# Reading a minibinder's interface with an ATP-binding cassette protein

The starting design is a two-helix minibinder of 63 residues, set against an ATP-binding cassette domain-containing protein from Desulfovibrio porci.

Target sequence: MSALYAENLRLCLREGRRERFLLEIDTLRLEAGQSLAVSGPSGGGKTTLLHVLAGLLPPSGGRVFWDEEDIYALSETRRDALRAGAAGMIFQDFQLMPGLNALDNVLLPQTFRGWRTPRGRRREAVELLDRLGIAAPRTRVEKLSRGEMQRVALARAFMNDCRLLFADEPTASLDAANADQVADLLRGLCRERRSALICVTHDARLMAGLDHCVRLDQGRLKEVA

Starting design: DKKIKKKIKKARIKYLLRLLKKFIPKKKKKKKDSDDDEETQETIIKKLEQEYNKLKKALKKLQ

In silico complex, binder last:
Amino acid sequence: MSALYAENLRLCLREGRRERFLLEIDTLRLEAGQSLAVSGPSGGGKTTLLHVLAGLLPPSGGRVFWDEEDIYALSETRRDALRAGAAGMIFQDFQLMPGLNALDNVLLPQTFRGWRTPRGRRREAVELLDRLGIAAPRTRVEKLSRGEMQRVALARAFMNDCRLLFADEPTASLDAANADQVADLLRGLCRERRSALICVTHDARLMAGLDHCVRLDQGRLKEVA
Amino acid sequence: DKKIKKKIKKARIKYLLRLLKKFIPKKKKKKKDSDDDEETQETIIKKLEQEYNKLKKALKKLQ
Repeated sequence: MSALYAENLRLCLREGRRERFLLEIDTLRLEAGQSLAVSGPSGGGKTTLLHVLAGLLPPSGGRVFWDEEDIYALSETRRDALRAGAAGMIFQDFQLMPGLNALDNVLLPQTFRGWRTPRGRRREAVELLDRLGIAAPRTRVEKLSRGEMQRVALARAFMNDCRLLFADEPTASLDAANADQVADLLRGLCRERRSALICVTHDARLMAGLDHCVRLDQGRLKEVA
Repeated sequence: DKKIKKKIKKARIKYLLRLLKKFIPKKKKKKKDSDDDEETQETIIKKLEQEYNKLKKALKKLQ
């Protein structure tokens, strides 16, 4: 069944006596192991849609399902718990914790599950960081390049075996070589883990490597190819 | 535009706050542990609490 399904999705803002629809989406469906690029003009609602689908921004109407769970029918606390176990987030600005090294950032959710990180999880994180080109896992994040920061963010997102990944312009802050590398790593990890990926991007090379592409313009989706 | 960007920023800050709060242990209940990781753990927790308080302040400014 669908890993992600949205129906009759509406997000409105009031401007005086009028409502302006930021999102008007009848259906959006993504199966497990599939990837979807959301393209479109700046200000067309792409980041808004991603945050609504990720359970971070409640819509004005409609429903969003992760597997069979209507996520906005849950309390905010239960939605956060579901997200922690099922979803990874990748942001344009990385969202790494300042003052921690790369390994600590990757292990952050694991560190507090009983006072100590299990030795197997630490080894897995070091191996994943090495796979992603971070050979010195105790490097403070302030010393990492932007490309390295995003690869640490990828490692963090994939440590939990998330079935859903939400990426907001994951290559936009990177030069071309690093953007291509992050795009390849993101696609490869999603395939390996059979994660469903929704990726907001204007990066044509990244879009070309994903299974499906839709265009969001003025809050409405149109198929592209 | 300003209104939705502000809503998205608030949503992201709330997400980060709940993430950090989930992983900051409550006071006490710590069992004795003879591992050096205990000092490292306390340092990490202190940094996470500082970041938590910074985000709470930022959220208040947006409200």

Every structure and binding outcome here is computed rather than measured.

The binder's first helix supplies most of the interface. Its I4 and I8 lie against target T48, R12 forms salt bridges with target D93 and D168, and Y15 sits among target L56, R83, M89 and F91. Farther along, L20 meets target M97, F23 meets target F112, and K30 rests on target W115. The second helix covers target M97 through L100.

Each step alters the parent sequence, meaning the best design so far, and is judged against it. All substitutions are in the binder.

## D1N+I4F+I44R

Can D1N+I4F+I44R be regarded as beneficial for engagement of the target?

Result: No, it is predicted to be detrimental. In the parent sequence, D1 grazes target R20, I4 fits against target L22 and T48, and I44 touches target L100. The variant cannot be placed reliably. A bulky ring at position 4 or a charge beside target L100 might be responsible.

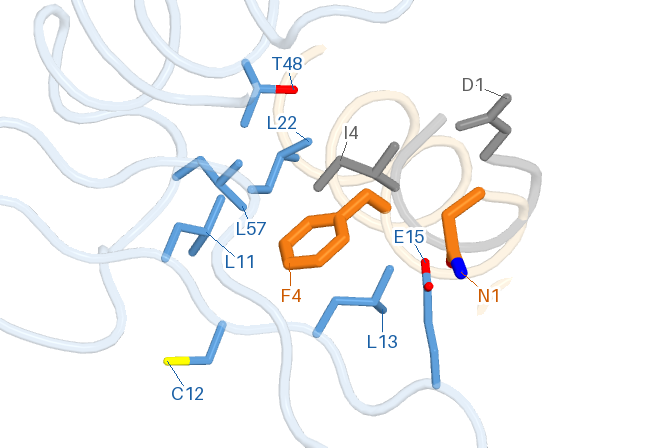
I4F and D1N near target L13, E15, L22 and T48, with old side chains gray, new ones orange and target residues blue. Throughout, dashed lines are the polar contacts of just the one model drawn; some don't hold up in repeat predictions, and the text doesn't count them.

## F23Y

Does F23Y compromise recognition of the target?

Result: No, predicted recognition is essentially unaffected. The tyrosine keeps phenylalanine's contact with target F112 and also reaches target L108 and P109. The extra packing brings no clear benefit, so F23 stays.

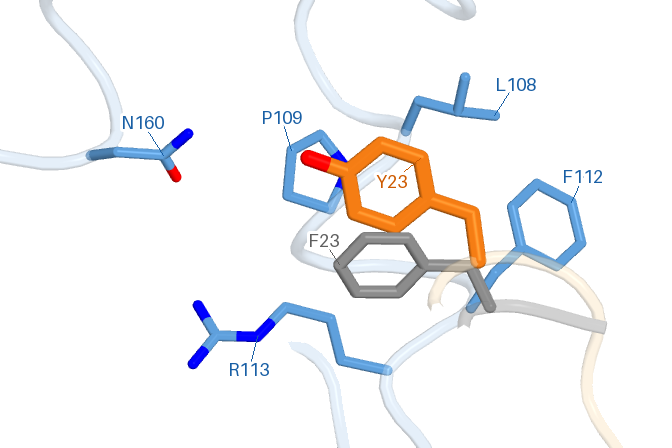
F23Y beside target L108, P109 and F112.

## R12L+D37Q

If the R12L+D37Q variant were made, would it lose grip on the target?

Result: Yes, its grip is expected to loosen, and no dependable pose emerges. Leucine cannot reproduce the salt bridges from R12 to target D93 and D168. That loss is the likelier cause, since binder D37 lies in a loop without lasting target contact.

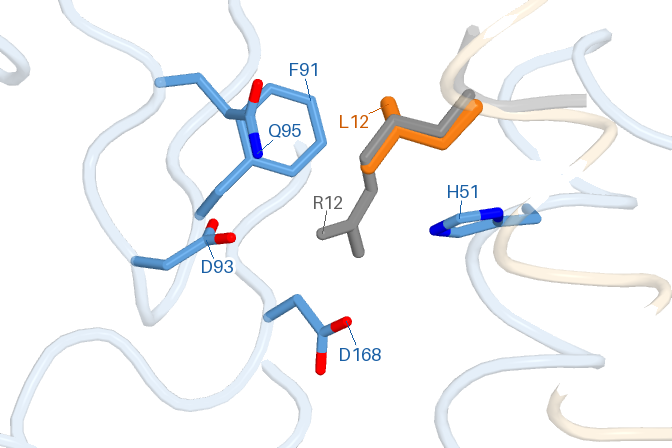
R12L among target F91, D93 and D168.

## I4L+Y15L

What consequence does I4L+Y15L have for binding?

Result: Predicted binding becomes weaker, and the variant's placement is uncertain. I4L changes the branching of a side chain lying against target L22 and T48, while Y15L removes the ring that spans target L56, R83, M89 and F91. Leucine is hydrophobic, so the trouble may be shape or size at either site.

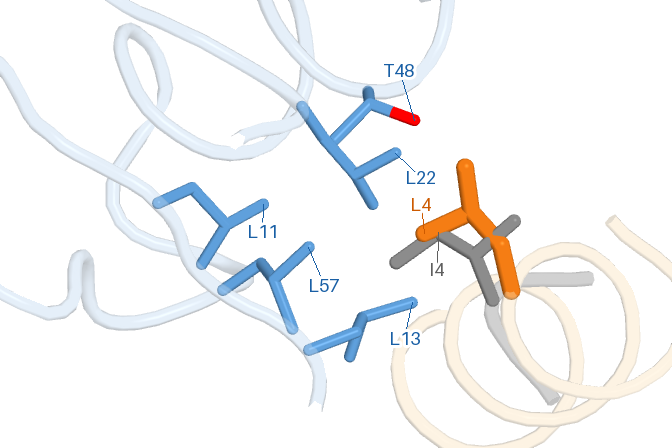
I4L near target L13, L22 and T48.

## L20K

Is L20K beneficial for engaging the target?

Result: No, it is computed to be detrimental. L20 lies against the nonpolar side chain of target M97, where a lysine's charge would probably be costly to bury. No trustworthy pose is available to confirm this.

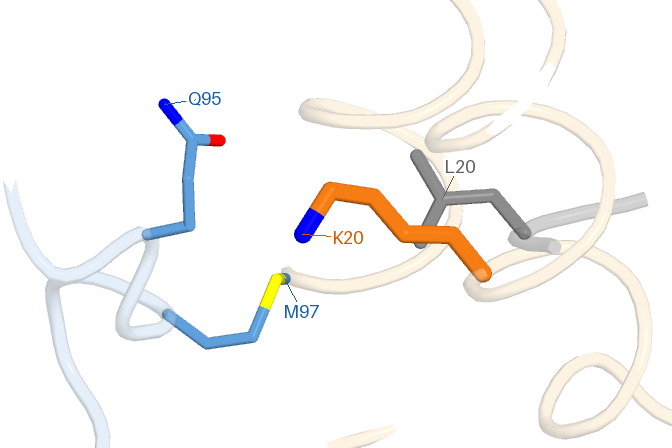
L20K beside target Q95 and M97.

## F23I+I45V

Does F23I+I45V compromise recognition?

Result: No, modelled recognition is about the same. Position 23 trades target F112 for target L108 and T111, and V45 finds target W115, where I45 has no regular partner. Meanwhile, binder Y15 loses target M89 and F91. The gains and losses may cancel, and the parent sequence stands.

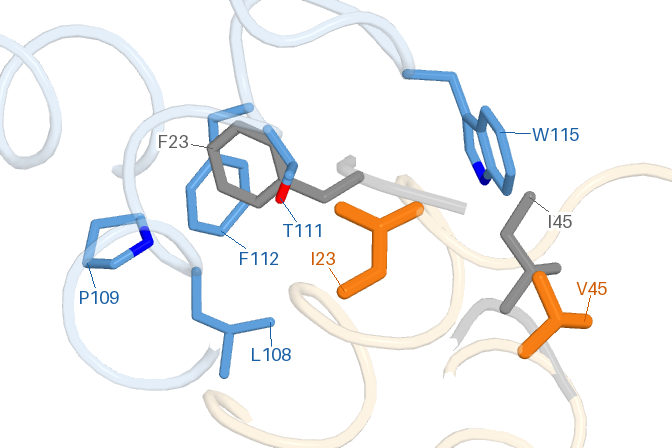
F23I and I45V with target L108, T111, F112 and W115.

## A11F+F23M+K47N

Would an A11F+F23M+K47N variant lose grip on the target?

Result: No, its predicted grip stays much the same. F11 packs against target L57 and P58, whereas alanine only brushes the surface. Position 23 moves from target F112 to L108, and N47 preserves a hydrogen bond to the backbone of target G99 but gives up lysine's packing. Binder Y15 again loses target M89 and F91. The set is not carried forward.

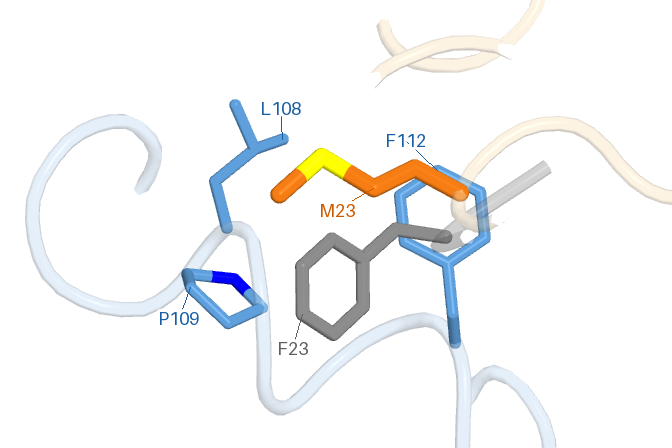
F23M near target L108, P109 and F112.

## K30M

What does K30M do to binding?

Result: Predicted binding becomes stronger, and K30M joins the parent sequence. The local contacts do not explain why: lysine rests on target W115, while methionine only skims target T117 and R122.

The whole binder shifts, however. Its R12 gains a hydrogen bond to target H51, L16 reaches target M97 and K26 reaches target T111, although binder Y15 and I44 lose some packing. The benefit may come from this new seating.

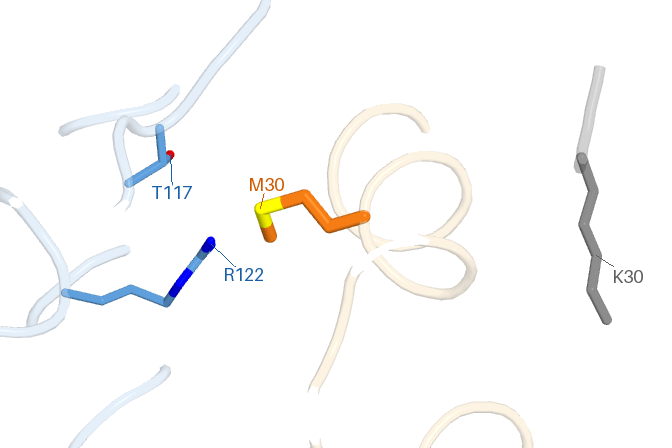
K30M near target T117 and R122, with the old binder laid onto the new pose.

## L20Q+K27H

Can L20Q+K27H be counted as a benefit to engagement?

Result: No, it is predicted to be severely detrimental, leaving no credible pose. Glutamine brings a polar amide to the spot where L20 meets target M97. Histidine, shorter than lysine and mostly neutral, is unlikely to sustain the salt bridge that K27 now makes with target D104. Either loss could matter.

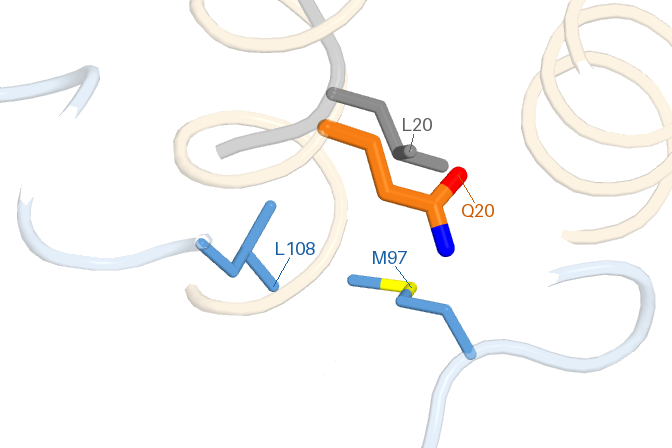
L20Q beside target M97 and L108.

## K47N

Does K47N on its own compromise recognition of the target?

Result: No, computed recognition improves, and N47 is kept. In the current pose, K47 touches target G99 but sits near the positive charge of target R140. Neutral asparagine hardly contacts either, so relief of repulsion is a plausible explanation. Elsewhere, binder Y15 gains target M89 and F112, while R12 loses its bridge to target D168.

The earlier variant containing K47N has two other substitutions and precedes the shift in pose, which may be why it shows no gain.

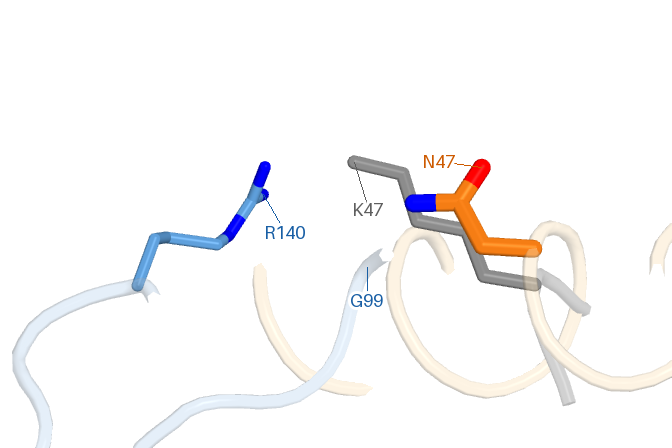
K47N next to target G99 and R140.

## R12N+L20R

If R12N+L20R were introduced, would the binder lose grip?

Result: Yes, its grip is predicted to loosen greatly, and its position becomes unresolved. Asparagine lacks the reach and charge of R12, which hydrogen-bonds to target H51 and Q95. Arginine at position 20 again offers a polar group to target M97. Both are plausible causes.

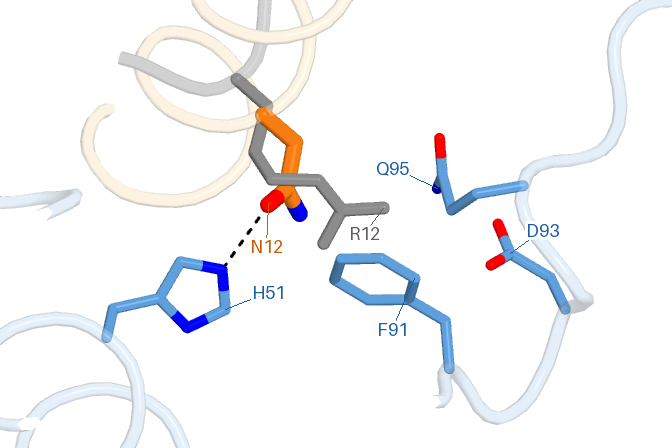
R12N among target H51, F91, D93 and Q95.

## R12K+Y15W+K22E

What consequence does R12K+Y15W+K22E have for binding?

Result: Modelled binding becomes weaker. K12 still touches target F91 and Q95 but lacks arginine's hydrogen bonds to target H51 and Q95. W15 keeps target L56 and exchanges target M89 and F112 for F91. E22, like lysine, rests on target F112. Positive charge alone may be insufficient at position 12, though the three effects cannot be separated.

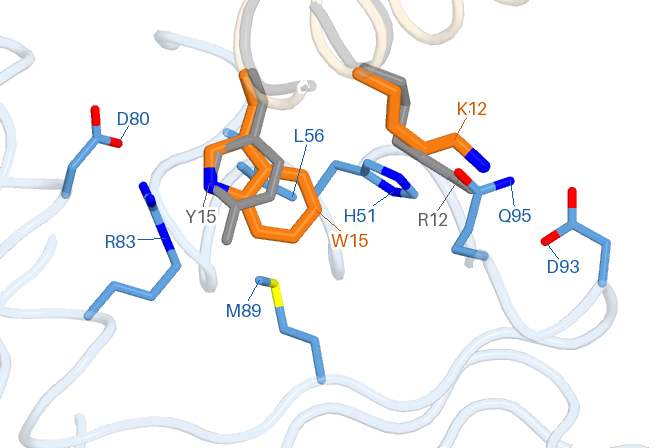
Y15W and R12K with target H51, L56, M89 and Q95.

## K7A

Can K7A be regarded as beneficial for engagement?

Result: No, it is predicted to be inconsequential. K7 lies along target L13 and L57, while alanine retains only a glancing contact with the latter. Lysine's packing therefore seems to contribute little, but the parent sequence stays as it is.

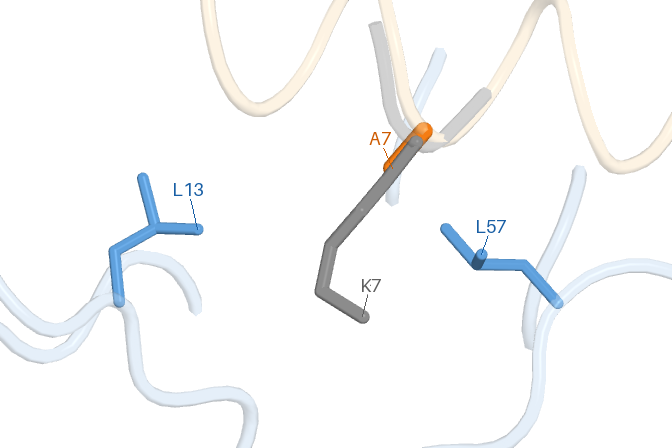
K7A beside target L13 and L57.

## F23Y+Q63N

Is recognition compromised by F23Y+Q63N?

Result: No, predicted recognition improves, and both substitutions are carried forward. By now, F23 sits against target D104, L108 and T111. Tyrosine keeps the latter two contacts and adds a hydrogen bond to target D104.

Binder position 63 has no stable contact before or after, so Y23 is the likelier contributor. In the starting pose, tyrosine makes no such bond, which could explain its lack of effect there.

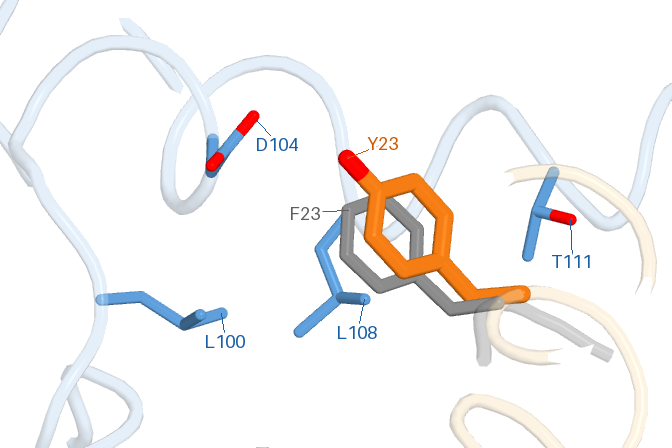
F23Y among target L100, D104, L108 and T111.

## I4V+K7M+K31L

Would I4V+K7M+K31L cost the binder some of its grip?

Result: No, its grip is expected to tighten, and all three enter the parent sequence. V4 keeps target L22 but releases T48. M7 leaves target L13 for target L11, L22 and L57, a leucine cluster well suited to a flexible nonpolar side chain. Position 31 stays out of contact.

Binder A11 also settles on target L57, and R12 regains its bridge to target D168. M7 is an attractive explanation, but it is never tested alone.

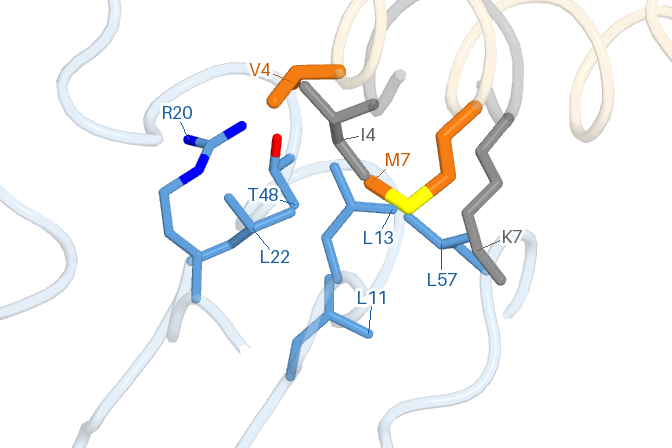
I4V and K7M with target L11, L13, L22, T48 and L57.

## D33E+E49K

How does D33E+E49K affect binding?

Result: Computed binding is practically unchanged, and neither substitution is kept. Neither position holds a lasting contact before or after, which may be why even a charge reversal is tolerated. New contacts elsewhere, such as binder L16 with target M97, bring no clear advantage.

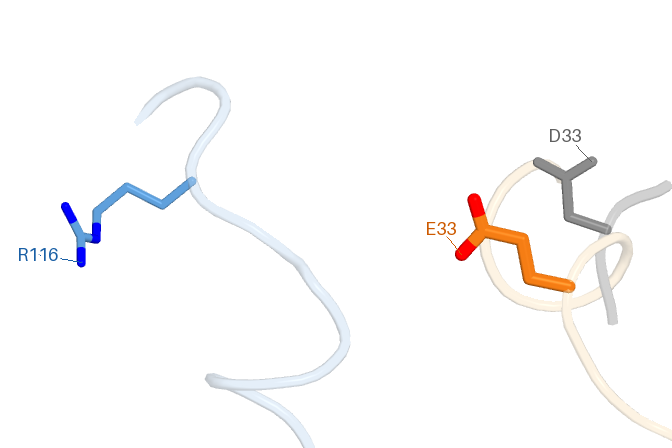
D33E near target R116.

## T40H

Does T40H benefit engagement of the target?

Result: No, it is inconsequential in the prediction, so T40 remains. Histidine makes a hydrogen bond to target D104, whereas threonine has no consistent partner. However, binder R12 loses packing with target H51, and Y15 loses target M89 and F112, possibly offsetting the new bond.

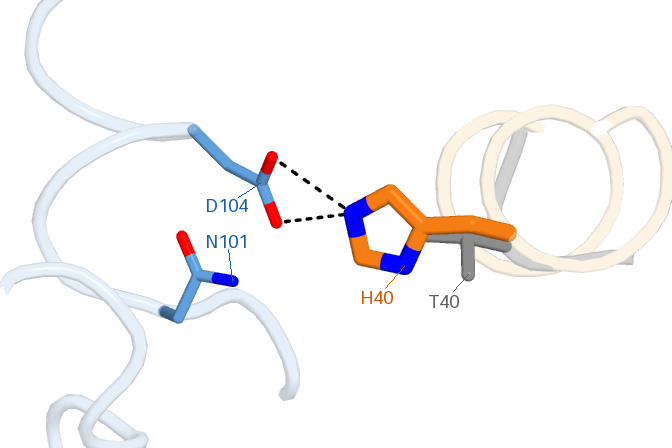
T40H near target N101 and D104, with the old binder laid onto the new pose.

## I8V

Does I8V compromise recognition of the target?

Result: No, predicted recognition is largely unaffected. I8 touches target T47, T48 and H51, while the smaller valine reaches only the histidine. The threonine contacts appear dispensable, but trimming gains nothing and I8 stays.

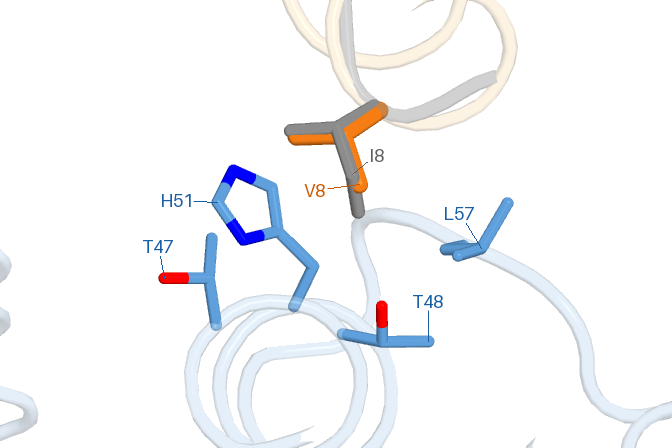
I8V beside target T47, T48 and H51.

## What this target wants from a binder

The best design overall carries I4V+K7M+F23Y+K30M+K31L+K47N+Q63N. It has a confidently modelled interface and is predicted to bind far better than the start.

Final design: DKKVKKMIKKARIKYLLRLLKKYIPKKKKMLKDSDDDEETQETIIKNLEQEYNKLKKALKKLN

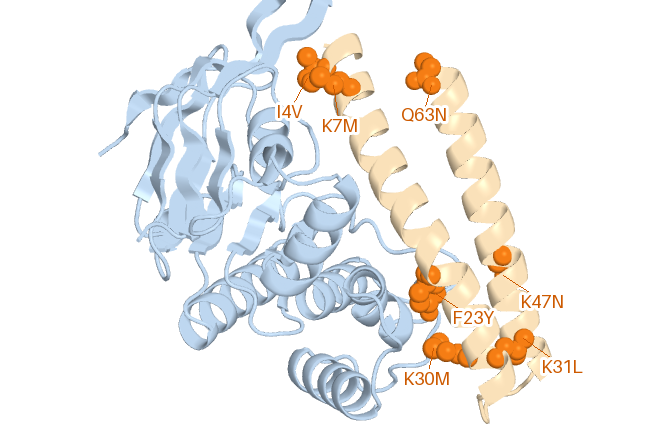
The final complex, with the target pale blue, the binder pale orange and side chains that differ from the start as orange spheres.

The predictions favor a first helix that matches alternating nonpolar and acidic patches. Near its beginning, modest hydrophobic side chains at binder positions 4 and 7 cover target L11, L22 and L57, and either isoleucine or valine serves at position 8.

In the middle, they favor arginine at 12 for target H51, D93 and D168, tyrosine at 15 for target L56, M89 and F112, and leucine at 20 for target M97. Every variant replacing one of these fares worse, although only position 20 is tested alone. Binder R18 pairs with target E76 and D80, and binder K27 with target D104.

Position 23 accepts several hydrophobic side chains, with tyrosine apparently preferred after the pose shifts. In the final model it packs against target L100, L108 and T111 without the hydrogen bond to target D104, so that bond may not be essential. Methionine at 30 and asparagine at 47 each improve predicted binding as single substitutions.

The predictions argue against polar or charged side chains facing target M97, against shortening binder R12, and against a positive charge near target R140. They also give little reward for extra contacts gained while the packing around binder Y15 is lost, with K30M and its shifted pose as the exception.